Client: The target is the IDEAL domain-containing protein from Alkalihalophilus.

Target sequence: MVHIHTYFILDKPKKTETVELSHLTKTEIDVIKHQPVFPGYIEIIHNDQLILGKRYQDSVDHFWLNLIDGLEKLKRTGAYSIDFLYQPLRLQLLINDTRLSLSILHDETCIESWDLPKEQAIISMLHAAEEFMALINQDTFTLFQSEIGSIQQKLTDLNTFYKT

Starting binder: MTGEELLDFVLAIVKAQQSGVEDVEHDLYTRDDGSLVLELTYVADGYDYFIRIIVHPDGSVDAEVRSNDPNVNVDALAKYFRDRVRRKNS

In silico complex, binder last:
């Protein structure tokens, strides 16, 4: 099974904490709803292997919005990449038949890579993207409201595209 | 979108993502063709940043980021701001 988790990095008094999306408390949601971006990272678990994780932190809104934008291209061409903002890195996704390869590139050199069952990985990515969108679709996330409609429509189209 | 709305949005993103933001200065103006221009300079963690955002009358957006921070991907960050501002303005 491929499990995907979104972690938020929260600056609290006296310490910085990481909190998984499904474990955000009401108080923590009240804090982040006023932010236009969400520092954090993605963690993928497959056969007890940890993929990505805290080492590859950046902005989780950047990650999910770019992935939603790029999943159609990934199916059509077999390749898609997401550039990190605050690390000199790029996440590359490549399809090879029934496999999906994820690679971290630094100056076009692969420094770490993982291999996943394609169908399970894409289904899990769509599910995790839906969980992220359900969070920010709440009316109290006012700084994202003008963007949500077009992103939600693209996510709906992707579910049709990949699941039919 | 007004110039003040553009400044507030971009600066809110900067402050949410970066630590030690200080020495913030900006310029807001409209070009003769009606394009709205924001130029923002600041320091974050001792590194210099410059961001230029241009919102054209047709709704298209251009962005440029320059910095001496060795870890920032200036082209990716420029694309990020361009996309966020375009979506905000639509």
């Amino acid at each position: 099974m491929v499990h995907i988790h979104t972690y938020f990095i929260l600056d609290k008094p006296k310490k910085t904490e990481t909190v998984e999306l499904s474990h955000l408390t009401k108080t923590e949601i009240d804090v982040i709803k006023h932010q236009p971006v969400f520092p954090g990272y993605i963690e993928i678990i497959h056969n007890d292997q940890l993929i990505l994780g805290k080492r590859y932190q950046d902005s989780v809104d950047h990650f999910w919005l770019n992935l939603i934008d790029g999943l159609e291209k990934l199916k059509r061409t077999g390749a898609y990449s997401i550039d990190f903002l605050y690390q000199p890195l790029r996440l590359q996704l490549l399809i090879n038949d029934t496999r999906l390869s994820l690679s971290i590139l630094h100056d076009e050199t692969c420094i770490e890579s993982w291999d996943l069952p394609k169908e399970q990985a894409i289904i899990s990515m769509l599910h995790a993207a839906e969980e992220f969108m359900a969070l920010i679709n709440q009316d109290t996330f006012t700084l994202f409201q003008s963007e949500i409609g077009s992103i939600q429509q693209k996510l709906t189209d992707l579910n049709t595209f990949y699941k039919t | 979108m007004t110039g003040e709305e553009l400044l507030d949005f971009v600066l809110a993103i900067v402050k949410a993502q970066q630590s030690g933001v200080e020495d913030v200065e900006h310029d807001l103006y409209t070009r003769d063709d009606g394009s709205l221009v924001l130029e923002l300079t600041y320091v974050a963690d001792g590194y210099d940043y410059f961001i230029r955002i241009i919102v054209h009358p047709d709704g298209s957006v251009d962005a440029e980021v320059r910095s001496n921070d060795p870890n920032v991907n200036v082209d990716a960050l420029a694309k990020y701001f361009r996309d966020r501002v375009r979506r905000k303005n639509s």

Consultant: All structures and binding effects here are computed predictions, not measurements.

Client: The binder's Leu77, in helix 2, packs on target Leu85 and Tyr86. Is it true, as my colleague thinks, that Leu77 to Ile binds more poorly?

Consultant: No, predicted binding is comparable, so the starting design remains the baseline. Ile touches the same two residues, suggesting that either hydrophobic shape serves, although a backbone hydrogen bond from binder Asn71 to target Gln87 disappears.

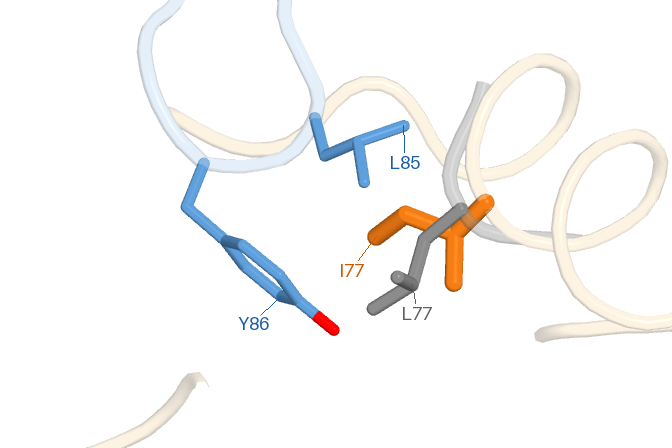
Leu77 to Ile beside target Leu85 and Tyr86, with the old side chain gray, the new one orange and target residues blue. These views use one predicted model apiece and draw its polar contacts as dashes; only those that persist from model to model count as bonds in the text.

Client: Binder Phe9, in helix 1, only grazes target Pro36, Leu143 and Glu147. Label Phe9 to Asp as gain, loss or neutral.

Consultant: Neutral in the predictions, and the baseline stays. Asp makes no lasting contact with the target, so the ring probably contributes little in this design.

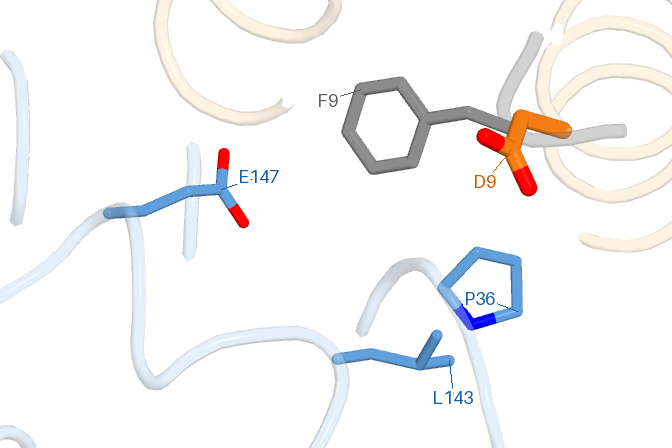
Phe9 to Asp, with target Pro36, Leu143 and Glu147.

Client: Binder Ala16, also in helix 1, rests on target Pro36. Would Ala16 to Phe tighten or loosen the grip?

Consultant: Tighten it, the predictions say, and this variant becomes the baseline. Phe reaches target Gln35, Val37 and Pro39 as well as Pro36, while binder Asn71 gains contact with target Pro88. The larger side chain probably buries nonpolar loop surface that a methyl group cannot cover.

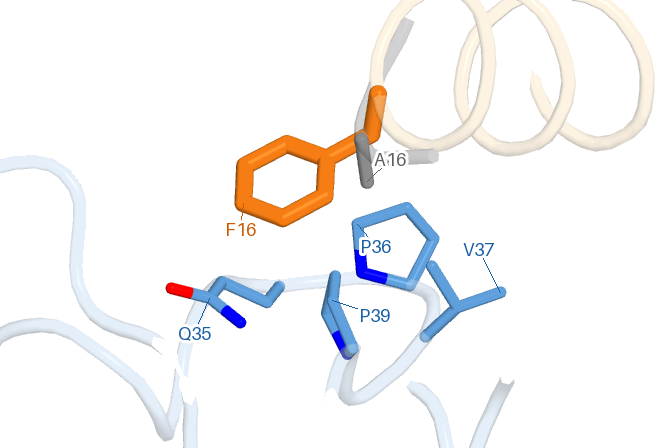
Ala16 to Phe, with target Gln35, Pro36, Val37 and Pro39.

Client: Binder Arg87, in helix 2, packs on target Glu147 and Ile151 and forms a salt bridge with Glu147. Suppose someone swaps Arg87 to Ala. Is that an upgrade?

Consultant: More of a wash, as modelled, so Arg stays. Ala still touches target Glu147 but cannot pair with its charge. Binder Arg84 also bridges to that glutamate, which may make the loss affordable.

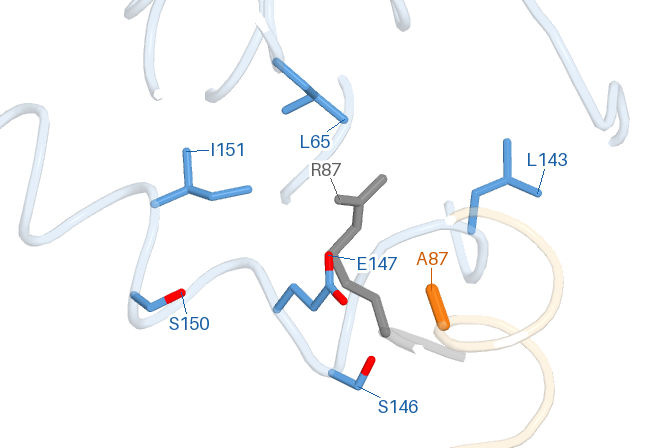
Arg87 to Ala, with target residues including Leu143, Glu147 and Ile151.

Client: Binder Tyr80, in helix 2, lies against target Val37, His62 and Leu85 and hydrogen-bonds to Asp61. Is Tyr80 to Ile expected to keep, gain or lose binding?

Consultant: It is expected to lose a great deal, and Tyr stays. The variant has no reliably predicted binding arrangement, so I cannot describe new contacts. Ile lacks both the broad ring and the hydroxyl, and either could matter.

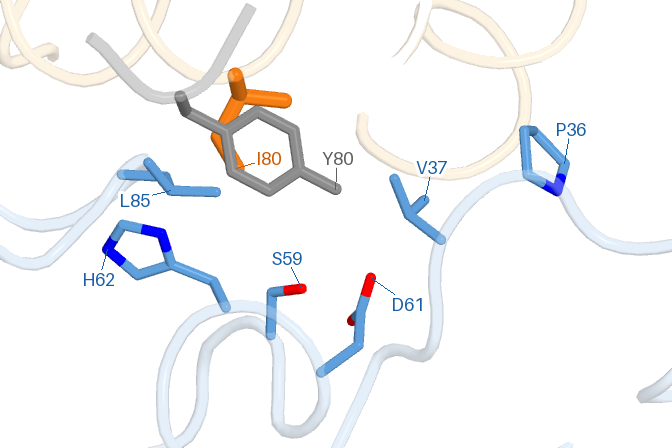
Tyr80 to Ile, with target residues including Val37, Asp61, His62 and Leu85.

Client: Binder Phe16 covers target Gln35, Pro36, Val37 and Pro39. My colleague thinks Phe16 to Tyr binds more poorly than the baseline. Is that so?

Consultant: No, computed binding is similar, and Phe is retained. Tyr keeps only target Gln35 and Pro36, while binder Arg87 gains a salt bridge to target Asp69 and a backbone hydrogen bond with Ser146. These changes may offset each other.

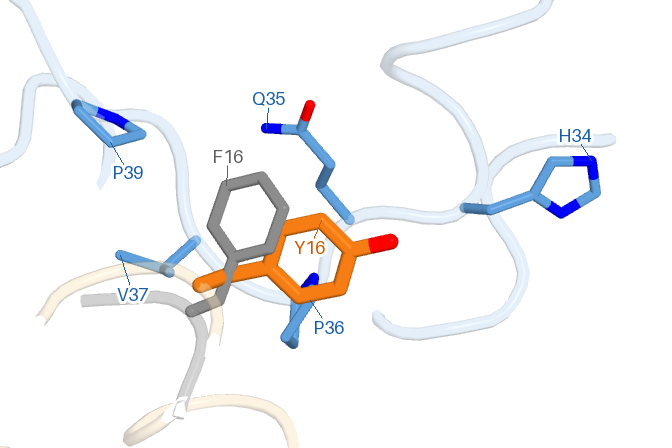
Phe16 to Tyr, with target residues including Gln35, Pro36, Val37 and Pro39.

Client: Binder Ala76, in helix 2, sits against target Asp83. Is Ala76 to Trp a gain, a loss or neutral?

Consultant: A large predicted loss, so Ala stays. Trp adds contacts with target His62 and Ile82 and a hydrogen bond to Asp83, but farther along the helix, binder Arg84 loses target Glu147 and binder Arg87 loses target Ile151. The bulky ring may push the helix out of position.

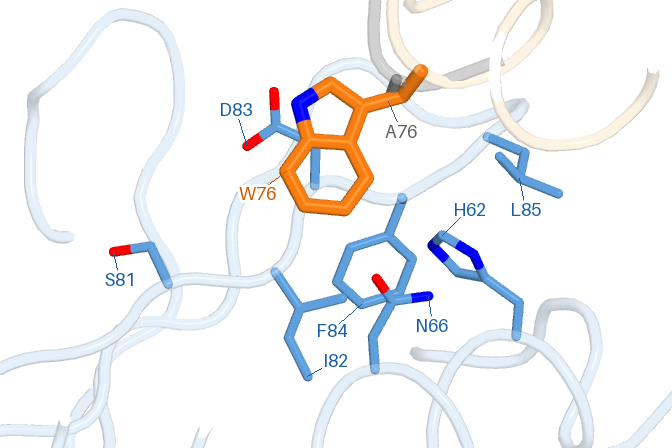
Ala76 to Trp, with target residues including His62, Ile82 and Asp83.

Client: Binder Arg84, in helix 2, forms salt bridges with target Asp61 and Glu147, packs on Phe144 and Glu147, and hydrogen-bonds to the backbone of Pro36. Does Arg84 to Gln tighten or loosen the hold?

Consultant: It tightens the modelled hold, giving a new baseline that carries Phe16 and Gln84. Of those contacts, Gln keeps only the backbone hydrogen bond. Elsewhere, binder Phe9 settles on target Pro36 and Leu143, and binder Gln17 bonds to target Ser59, though binder Phe16 slips off target Pro39. Perhaps the shorter, neutral side chain lets helix 1 seat better, outweighing the salt bridges.

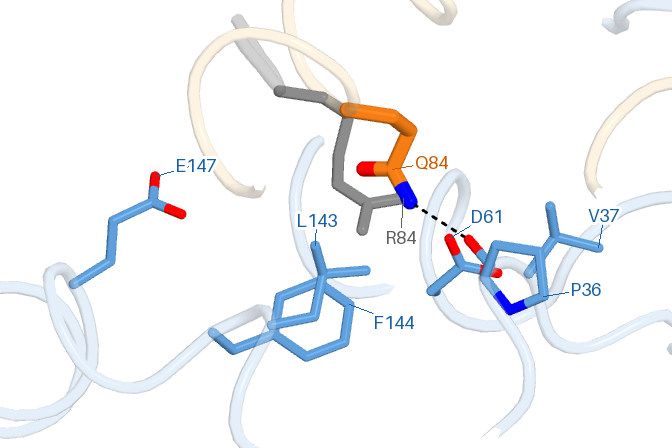
Arg84 to Gln, with target residues including Pro36, Asp61, Phe144 and Glu147.

Client: Binder Pro70, in a loop, just brushes target Pro88. Would swapping Pro70 to Asp be an upgrade?

Consultant: No, a predicted downgrade, and Pro stays. Asp is just as marginal against target Pro88, and binder Val72 loses its packing on target Tyr86. Proline restricts the backbone, so it may help by shaping the loop.

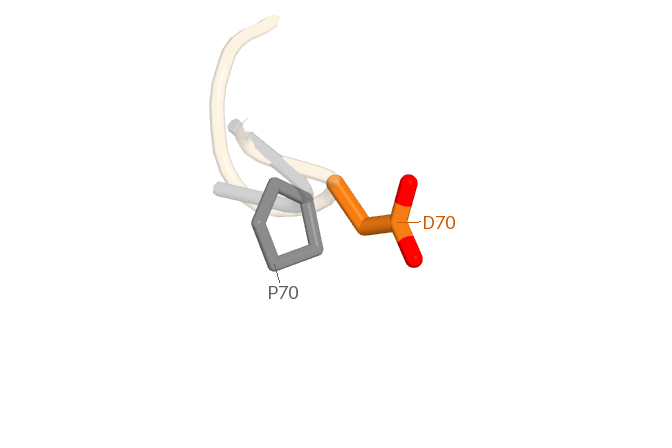
Pro70 to Asp, with no target residue near enough to be drawn.

Client: Binder Gln17, in helix 1, packs on target Val37 and Tyr86 and hydrogen-bonds to Ser59 and Tyr86. Should Gln17 to Arg keep, gain or lose binding?

Consultant: It is predicted to keep it, leaving the baseline unchanged. Arg adds a salt bridge to target Asp58, a hydrogen bond to its backbone and contact with Pro39. However, the hydrogen bond to target Tyr86 goes, binder Val72 leaves that ring, and binder Leu77 leaves target Leu85. The trade appears even.

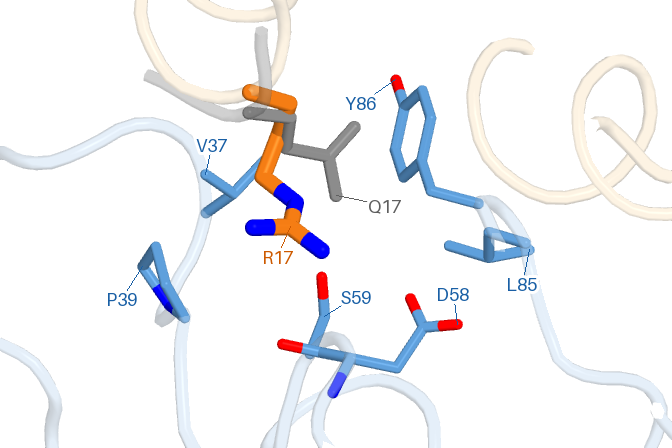
Gln17 to Arg, with target residues including Val37, Asp58, Ser59 and Tyr86.

Client: Back at binder Ala76, which touches target Asp83, is my colleague right that Ala76 to Glu weakens binding?

Consultant: Yes, the predictions agree, and Ala is kept. Glu reaches target His62 and Leu85 but puts a negative charge beside Asp83. Repulsion is plausible, and together with Trp this suggests a site suited to something small and uncharged.

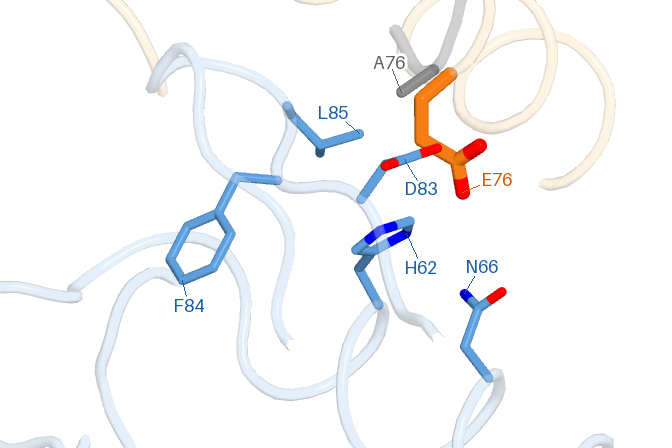
Ala76 to Glu, with target residues including His62, Asp83 and Leu85.

Client: In the current baseline, binder Arg87 packs on target Leu143, Phe144 and Glu147, with a salt bridge to Glu147. How would you label Arg87 to Lys: gain, loss or neutral?

Consultant: A computed loss, so Arg remains. Lys retains the same packing partners and the salt bridge, so the contacts do not explain this result.

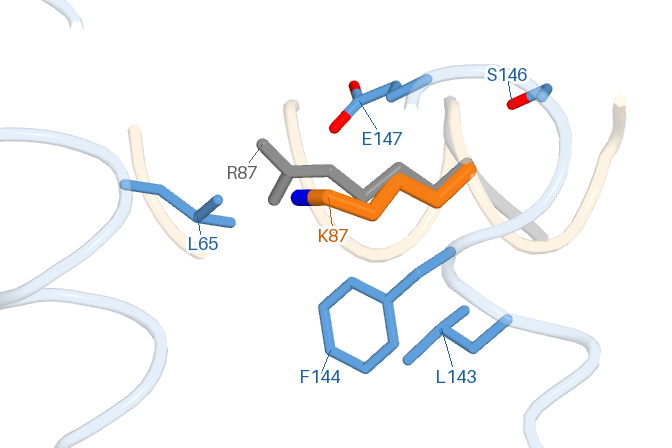
Arg87 to Lys, with target residues including Leu143, Phe144 and Glu147.

Client: Binder Pro70 has only its faint contact with target Pro88. Would Pro70 to Leu tighten or loosen the grip?

Consultant: Loosen it, according to the predictions, and the baseline stands. Leu finds no stable partner, and binder Val72 again comes off target Tyr86. A charged and a hydrophobic replacement behaving alike supports a structural role for the proline.

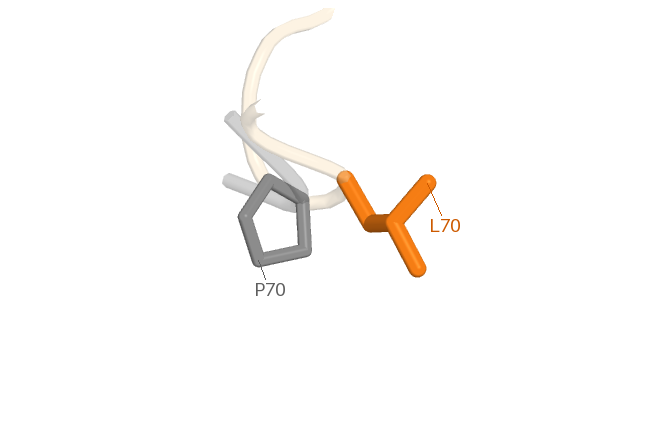
Pro70 to Leu, with no target residue within drawing range.

Client: Suppose the replacement is Arg87 to Tyr, where the binder's arginine meets target Leu143, Phe144 and Glu147. An upgrade?

Consultant: No, a steep predicted downgrade, and Arg is retained. Tyr keeps those neighbors and adds target Leu65, but the salt bridge vanishes and binder Phe9 leaves target Pro36. Ala was tolerated while binder Arg84 was present, so this position may have become more demanding since. Charge alone cannot explain it, given the Lys result.

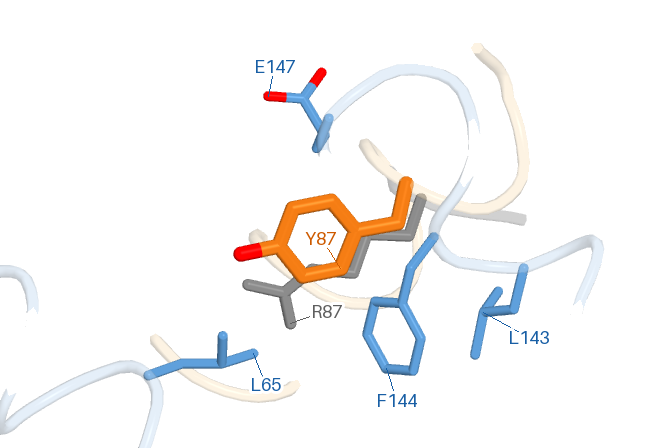
Arg87 to Tyr, with target Leu65, Leu143, Phe144 and Glu147.

Client: Binder Leu77 rests on target Leu85 and Tyr86. Do you expect Leu77 to Gln to keep, gain or lose binding?

Consultant: The prediction is a severe loss, so Leu stays. Gln trades that packing for a hydrogen bond to the backbone of target Leu85. Binder Gln17 also loses target Val37 and Ser59, and binder Asn71 loses its backbone bond to target Gln87. Since Ile was tolerated, this patch probably needs a nonpolar partner.

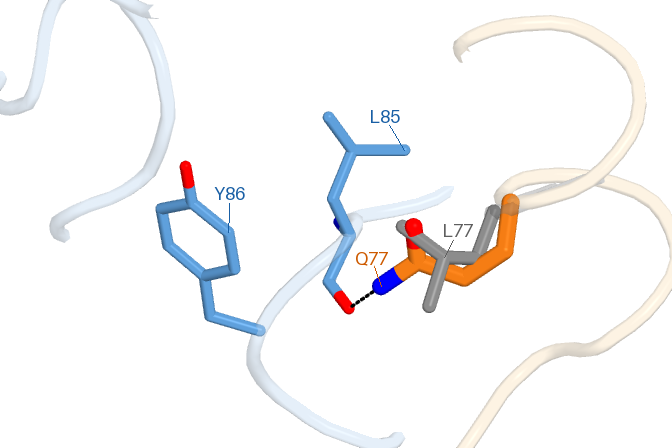
Leu77 to Gln, with target Leu85 and Tyr86.

Client: Binder Phe16 now contacts target Gln35, Pro36 and Val37. Does Phe16 to Ile bind more poorly, as my colleague believes?

Consultant: No, it is predicted to bind more strongly and becomes the baseline. Ile holds all three contacts and regains target Pro39. Its compact, branched shape may fit this stretch better than a flat ring.

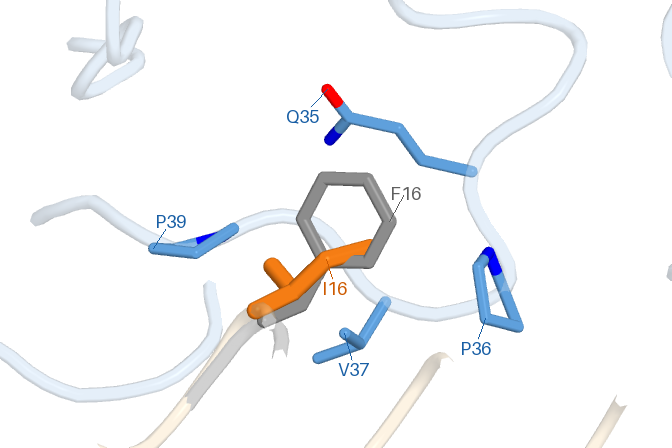
Phe16 to Ile, with target Gln35, Pro36, Val37 and Pro39.

Client: Which design is best overall?

Consultant: That variant, which differs from the start by Ala16 to Ile and Arg84 to Gln. Its predicted binding is far better than the starting design's, and its interface is modelled with confidence.

Final binder: MTGEELLDFVLAIVKIQQSGVEDVEHDLYTRDDGSLVLELTYVADGYDYFIRIIVHPDGSVDAEVRSNDPNVNVDALAKYFRDQVRRKNS

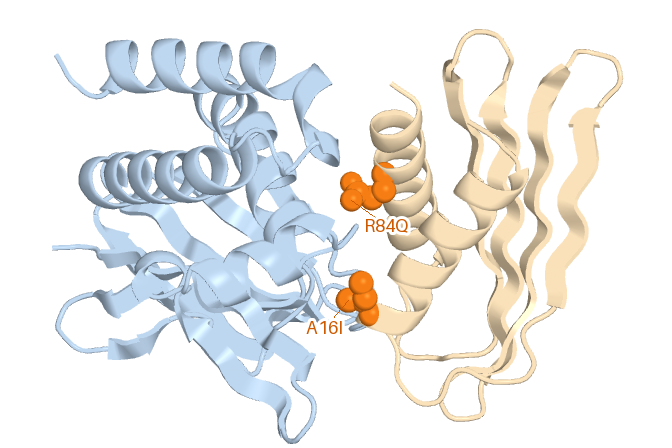
The whole final complex, with the target pale blue, the binder pale orange and the side chains that differ from the start as orange spheres.

Client: What does this target want from a binder?

Consultant: The predictions favor nonpolar cover for two target stretches, Gln35 to Pro39 and Leu85 to Tyr86. For the first, binder position 16 does best with Ile, alongside Ala12 and Ile13. For the second, binder position 77 suits Leu or Ile. Binder Tyr80 spans both and bonds to target Asp61, while position 17 accepts Gln or Arg. Binder Asn71 and Asn73 make backbone hydrogen bonds to target Gln87 and Leu85, perhaps helped by Pro70.

Elsewhere on the binder, the predictions favor small Ala at 76, neutral Gln at 84 and, with that Gln present, Arg at 87 facing target Glu147. They argue against bulk or negative charge at 76, a polar side chain at 77, Ile at 80, Lys or Tyr at 87, and Asp or Leu at 70. Extra contacts or salt bridges alone do not ensure better predicted binding, so check what each replacement disturbs elsewhere.